A minibinder against a Dothideomycetidae kinase

We start with a 65-residue minibinder that lays two helices and a short strand against its target, a kinase from Dothideomycetidae, possibly just one domain of it.

The target: MATIKTHDLDLSTLKAFENAAAGHEGVLSDPSGELLIKPCTAAEIDFYQQTLQDHSDFAELMPTFMGTLQLGAPTQAVDPTISHELLETAQDQKDKRLHGAKLATDTAIVLENLEHGFKHANVLDLKLGARLYPEGTAAEKAERLEKVASHTTSASLNFRIAGMKVWNGKTMDVYNKFYGRQFTAENVKDGFSTFFSGLQAGLGRDDAAELLETIEAEIAKVRHALERLESRMFSASLLIVYEGDSGALETKAPTLGEVKQSEEDEEDEEEPPIAFQVKMIDFAHAAWTPGEGKDENVIVGLKNIEKQMDVLISRFVD

The starting design: DEEDAKAEEARERLKEVIAVLSERTGRPVTLTLPDNLSERILKRIIILVILYFNVRLDLEDDDDD

Predicted complex (target, then binder):
Amino acid sequence: MATIKTHDLDLSTLKAFENAAAGHEGVLSDPSGELLIKPCTAAEIDFYQQTLQDHSDFAELMPTFMGTLQLGAPTQAVDPTISHELLETAQDQKDKRLHGAKLATDTAIVLENLEHGFKHANVLDLKLGARLYPEGTAAEKAERLEKVASHTTSASLNFRIAGMKVWNGKTMDVYNKFYGRQFTAENVKDGFSTFFSGLQAGLGRDDAAELLETIEAEIAKVRHALERLESRMFSASLLIVYEGDSGALETKAPTLGEVKQSEEDEEDEEEPPIAFQVKMIDFAHAAWTPGEGKDENVIVGLKNIEKQMDVLISRFVD
Amino acid sequence: DEEDAKAEEARERLKEVIAVLSERTGRPVTLTLPDNLSERILKRIIILVILYFNVRLDLEDDDDD
């Protein structure tokens, strides 16, 4: 049996990855940024697996599922002699990095990193729904979530800006969850304006309008899918990603809306560079619920997001 | 062909990594992957699995809650 040592795994690559990718929430990425691994619940794994099995068309609206990792119950005490090599490697990496986030579960999911392939990924996280917890949630947690929702656009619009980041030409401006919570139904359009503020740095008005229309069409595709399906998804998000580097955006944008039918449906082909992505994420409290009707809580949020896109688009077509 | 052979080699290497980590931790480790992953993706998964265990072992040493 071949023995694997840490030297066989290119430790220099691991060190670079730790410095760039280790986060406080337990989400880790490989050095290229193509994949990520995060702690998850069994419910999230079940949702991905059921979707791939029974709802493959909706799977296209989610990050690509690349696998799961599970640790079973301990069977025997770990031999201290054998573990010294791995412990020494772990200690070396700890000394050379900021502390990684505590991993909360014995299960993890490997997914596509939706930010990969962008020179500077502008990312908007839109938390969906006015009710953000399923039936049976502990009373203290439900009360806390309800209190936050009641003071934000979650209650009024069934969505809120949970966070975003926007390339300004020199650095990435990061807008945390508290930025998103300050909006009202009347001014949340300002958050969308800030998120899309980079469009005119790379595009003329007509190309910017076309990009926004294409993004809105992808949002509508998610809504139409959920209108035809029976699900309950609490605290899931719609993630909008677009190319924030003005030169890269200008290069990518001429292919908007033209090429998707010419792509072959082969799993092992690399996808061409893209200007944007729209996907649903965060399925820890998601389930397919046959017989319970469509998910109005989420669908209303998506409709209201589309209305915000209409406001933006009207600025570019005038 | 040669790309399939490289992907199979990467899958065997991944099985070896999983076995070592399971033996070291004293816990069964199960990795479930889709069929038809390329060598490139499999190599990235190897790195992610090792990094995941390095972070987890670090947390268990410092705080076992």

The binder's strand pairs with the target's, backbone to backbone, through binder T30 and T32 and target Q70 and T68. Its first helix rests on target I4, while its second sets L48, L51 and Y52 on a largely hydrophobic surface bordered by acidic residues. Every structure and outcome here is computed, with no experimental confirmation. Each step alters the parent sequence, meaning the best design so far, and substitutions are always in the binder.

Let's talk about V17I, P28L and L51H. Together they are predicted to hurt binding. H51 keeps target L28 but trades F17 for L14, and a polar ring may suit that oily patch poorly. Position 28 stops packing on target G72 and T75, position 17 leaves target I4, and the binder shifts, so the blame is hard to place.

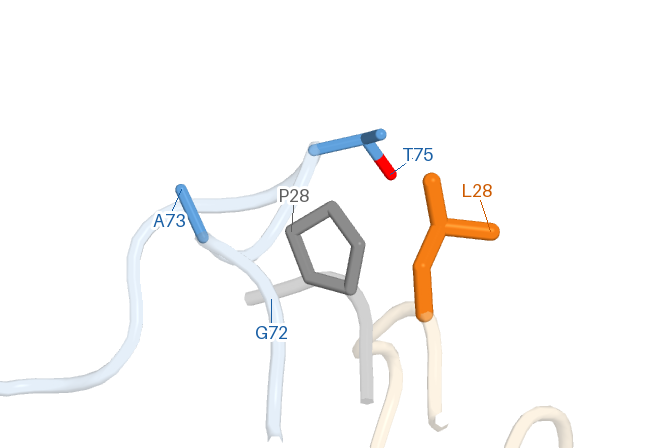
P28L beside target G72, A73 and T75, with the old side chain gray, the new one orange and target residues blue. Only one of the repeated predictions is pictured each time, with dashes for its possible hydrogen bonds; the discussion ignores those that don't recur across predictions.

Swapping in V20E, R44L and F53V is expected to make a stronger binder. V20 only grazed target I4, whereas E20 hydrogen-bonds to target T6. L44 gives up arginine's salt bridges to target D30 and E34 but still lies against both, and V53 largely withdraws from target L69 and L71. As the binder resettles, its Y52 gains a hydrogen bond to target D106. The new seating may outweigh the losses, and this becomes the parent sequence.

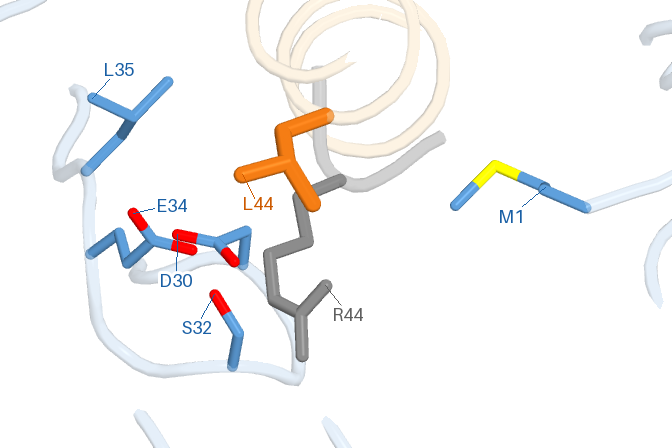
R44L among target D30, S32, E34 and L35.

For the T32I, I50D and N54W variant, the modelled interface binds worse. I50 covered target T6 and L9, and aspartate holds neither, plausibly because a charge is unwelcome beside leucine. W54 moves from target L14 to L86 and L87, the pose changes, and binder Y52 loses its bond to target D106.

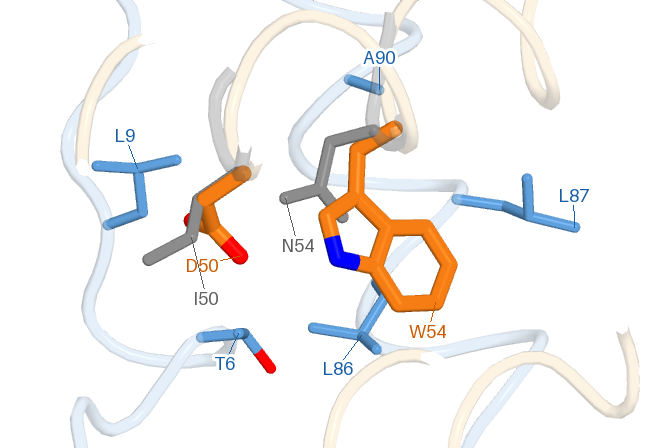
N54W and I50D with target T6, L9, L86 and L87, the old binder laid onto the new pose.

With P28E, L33I and R40Q, the predicted interaction is essentially unaffected. E28 keeps the backbone bond to target G72, and position 33 remains peripheral. Q40 gives up the salt bridge to target E34, which suggests that this pair is dispensable. A tie leaves the parent sequence in place.

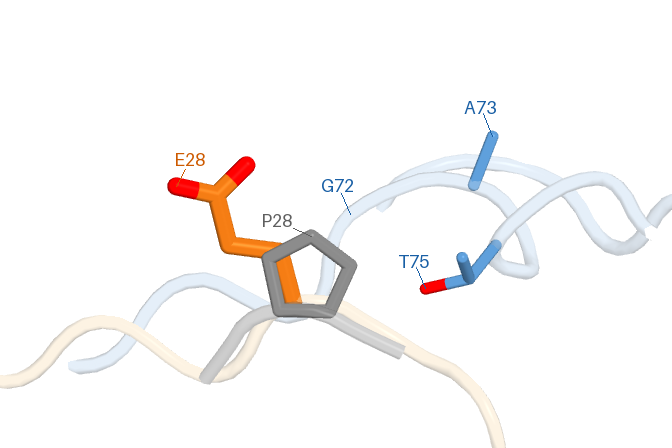
P28E next to target G72, A73 and T75.

The I46R, L51M and V55K substitutions boost predicted affinity. M51 meets target L14, F17 and L28 just as leucine did, and R46 merely brushes target I4. K55 stays against target E18 and L28. Perhaps flexible methionine fits better, or lysine complements the glutamate's charge, but the contacts hardly change and cannot tell us. All three join the parent sequence.

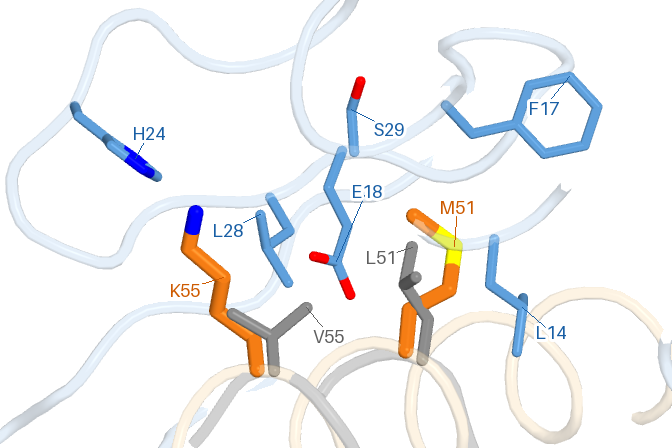
L51M and V55K with target L14, F17, E18 and L28.

Now let's take D4A, T32P and D58A. They hurt computed binding. Positions 4 and 58 have no lasting hold on the target, and P32 retains a backbone bond to target T68. Elsewhere, binder Y52 slips off target P39 and binder L57 off target L71, so the cost may be indirect.

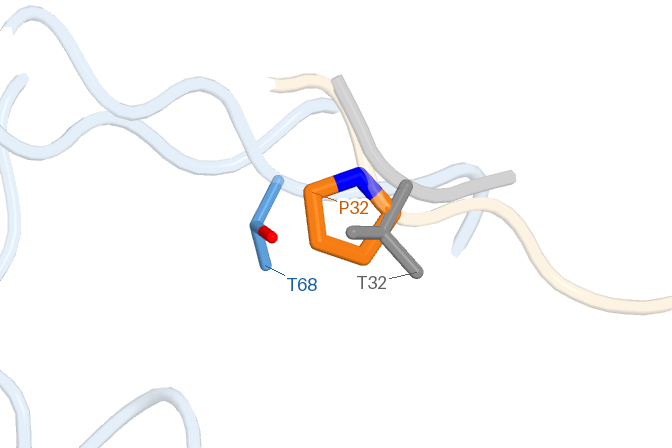
T32P opposite target T68.

Bringing in V29K, L37F and D58N leaves a far weaker binder in the prediction. K29 and F37 actually sit more closely on target L71 and M66. But the same remote contacts vanish as in the previous step, now along with binder Y52's bond to target D106. Both steps replace binder D58, though neither isolates it.

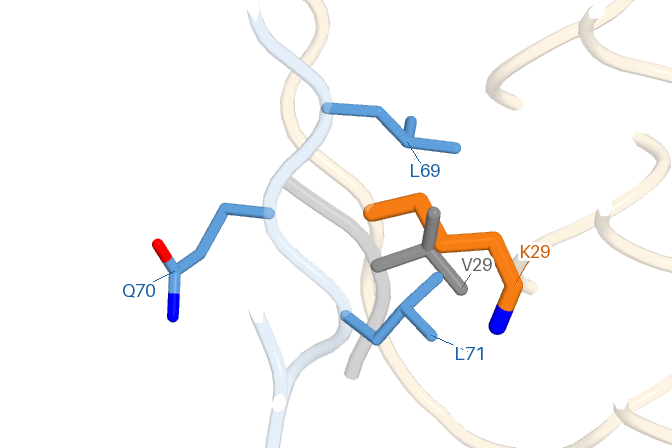
V29K alongside target L69, Q70 and L71.

For the E8A, P34R and L57M variant, the interface is predicted to bind about the same. R34 keeps proline's packing on target F65 and M66 and adds hydrogen bonds to their backbone. Meanwhile M57 loosens from target L71, and the first helix releases target T6, so gains and losses may cancel. A8 stays clear of the target.

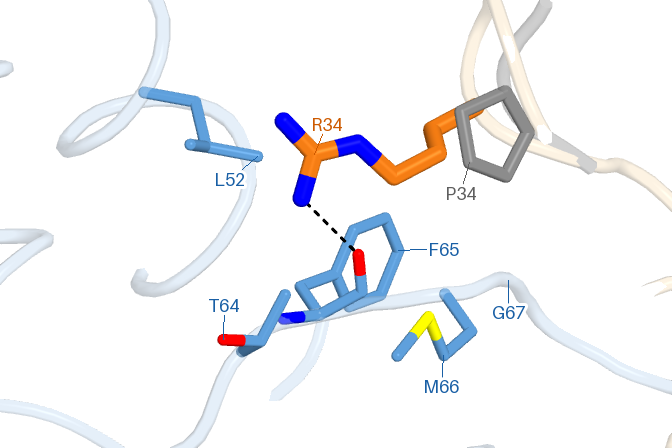
P34R near target F65, M66 and G67.

The computed interaction with the T32P, P34R and I47T variant is largely unchanged. R34 again bonds to the target backbone, P32 still pairs with target T68, and T47 keeps isoleucine's contact with target P31. Proline at 32 can therefore be tolerated, at least in this company.

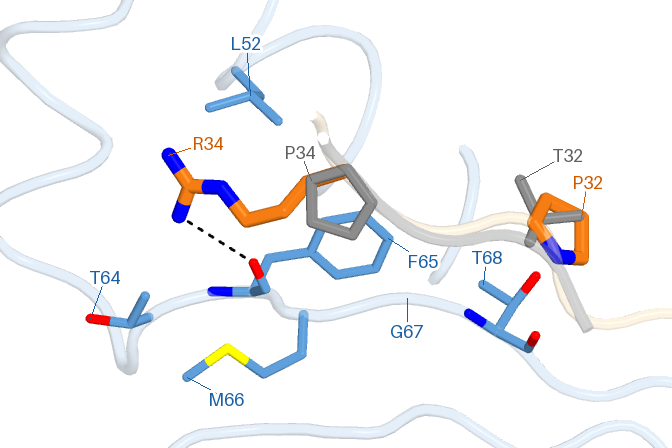
P34R and T32P with target F65, M66 and T68.

The E20S, R46Y and R56Y substitutions compromise predicted affinity. S20 still reaches target T6, and position 46 had little contact to lose. Y56 leans on target L103 but cannot replace arginine's salt bridge to target D106, which makes that lost charge pair a reasonable suspect.

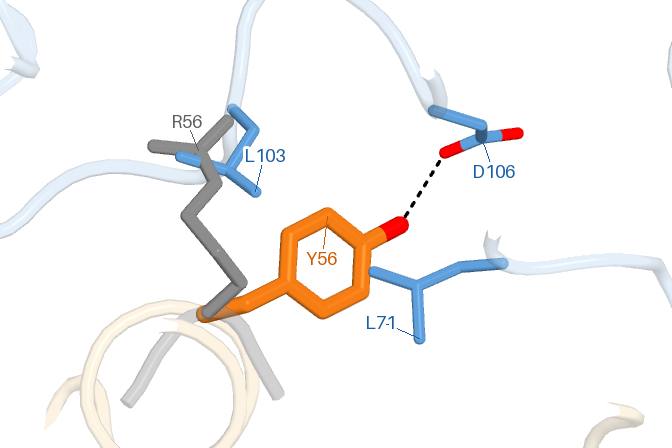
R56Y among target L71, L103 and D106.

Let's turn to E20K, L37E and K43R. They are expected to hurt binding. Positions 37 and 43 remain marginal, but K20 leaves target T6, as do binder L21 and R24. Binder I50 also loses target L9, hinting at a wider loosening along the target's N-terminal segment.

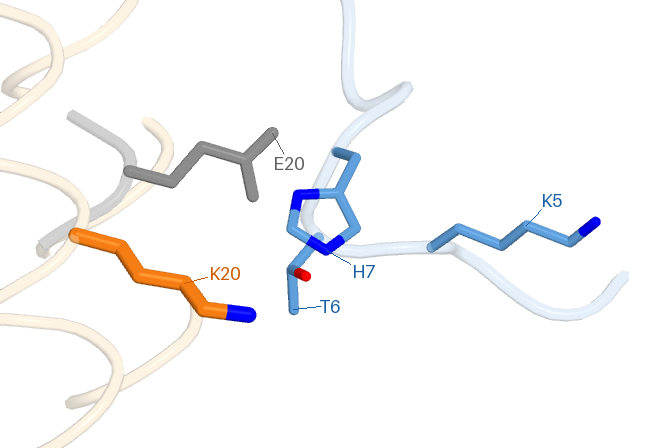
E20K with target K5, T6 and H7.

Swapping in R13Y, I47V and L57M gives a binder predicted to be about equally good. V47 keeps target P31 and adds L14, M57 stays on target L71, and Y13 loses only a glancing touch on target T3. The first helix again releases target T6, so that loss alone seems affordable.

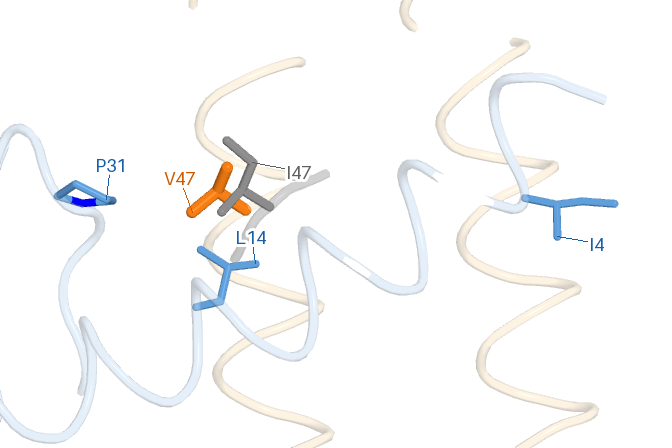
I47V beside target I4, L14 and P31.

For the L21K, I47F and N54G variant, modelled binding is worse. The larger F47 spreads from target P31 onto I4 and D30, the binder moves, K21 leaves target T6, and binder I50 again loses target L9. The ring may be too bulky, or glycine may weaken the helix, even though position 54 has no stable target contact before or after.

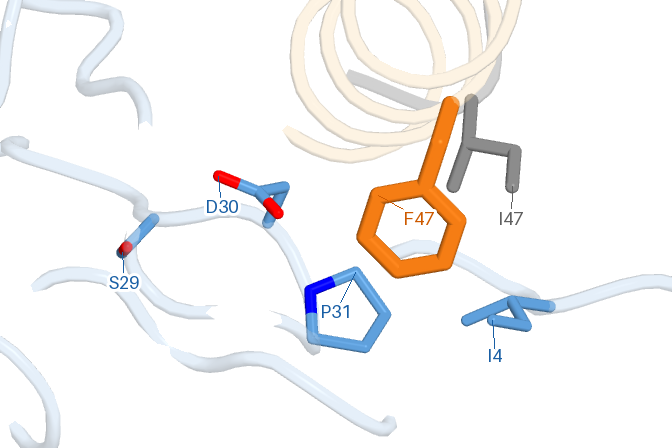
I47F with target I4, D30 and P31, the old binder laid onto the new pose.

With V29A, V49R and Y52A, the predicted interaction suffers greatly. No reliable pose emerges, so we can reason only from what is removed. Y52 nestled among target L28, I37, P39, L69 and A108 while bonding to D106, and alanine can do little of that. R49 puts a charge where valine met target L69, and A29 trims a light strand contact. Any of these may contribute.

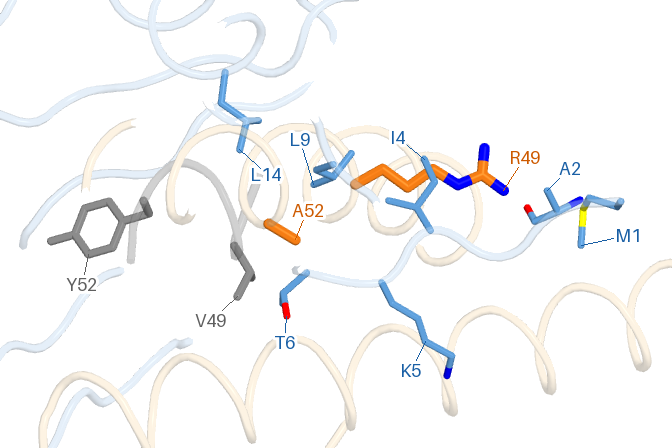
Y52A and V49R, the variant laid onto the earlier design's pose, with target I4, T6, L9 and L14.

The R27W, R46L and D62W substitutions lower computed affinity. W27 reaches target K94 and L98 but gives up arginine's packing on target L71 and its hydrogen bond to the target G72 backbone. W62 finds target L11, and L46 sits free. Evidently, added aromatic contact does not guarantee a gain.

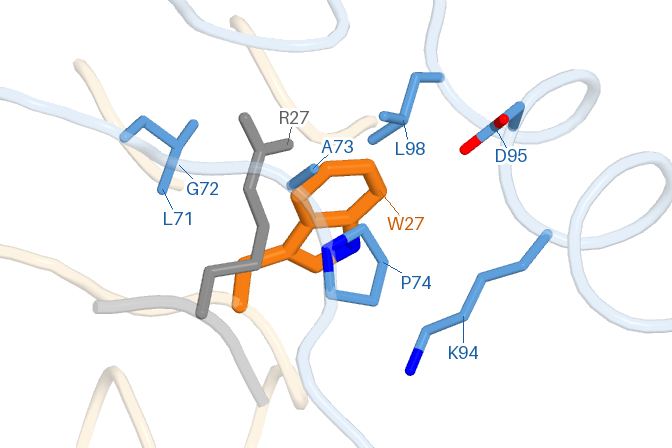
R27W with target L71, G72, P74, K94 and L98.

Let's consider R27V, P28M and I47V. They make little difference to predicted binding. V27 keeps only target L71, while M28 makes backbone bonds to target G72 and now A73, and V47 adds target L9 to P31. Arginine at 27 thus seems replaceable, and its lost hydrogen bond is unlikely to explain the previous step alone.

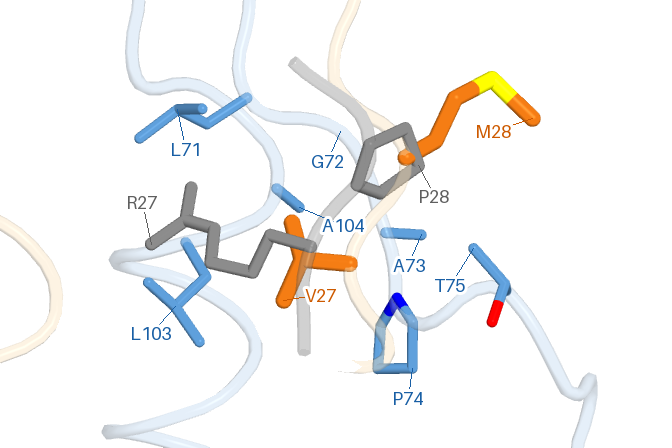
R27V and P28M along target L71, G72, A73 and P74.

The best design overall carries V20E, R44L and F53V together with I46R, L51M and V55K, and it is predicted to bind far better than the start, with a confidently modelled interface.

Its sequence: DEEDAKAEEARERLKEVIAELSERTGRPVTLTLPDNLSERILKLIRILVIMYVNKRLDLEDDDDD

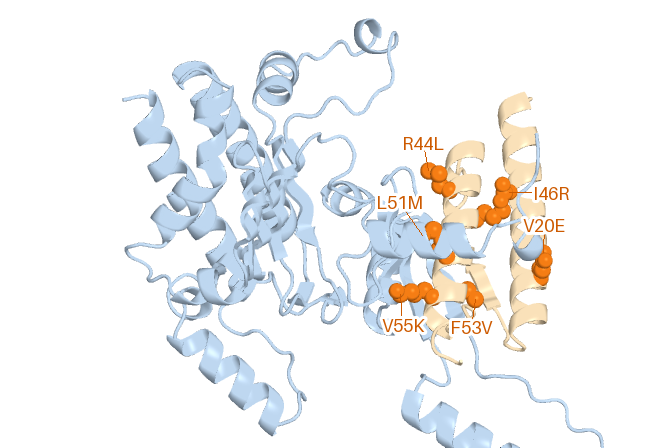
The whole final complex, with the target pale blue, the binder pale orange and side chains that differ from the start as orange spheres.

So what does this target want? The predictions favor a binder whose backbone pairs with target T68, Q70 and G72, with some freedom in the side chains at binder positions 28 and 32. Beside it, they favor a helix with a hydrophobic face: L48 on target L35 to I37, V49 on target L69, I50 on target L9, and M51 on target L14, F17 and L28. At the centre sits binder Y52, offering a ring for packing and a hydrogen bond to target D106. The favored design also has leucine at 44, a small valine at 53, and positive K55 and R56 beside target E18 and D106, while position 47 accepts modest, branched side chains.

The predictions lean against charges at 49 or 50, histidine at 51, a stripped-down 52, and aromatic rings at 27, 47 or 56. They also counsel care with V29 and D58, however little these touch the target. Because the substitutions come in groups, each of these preferences remains an inference.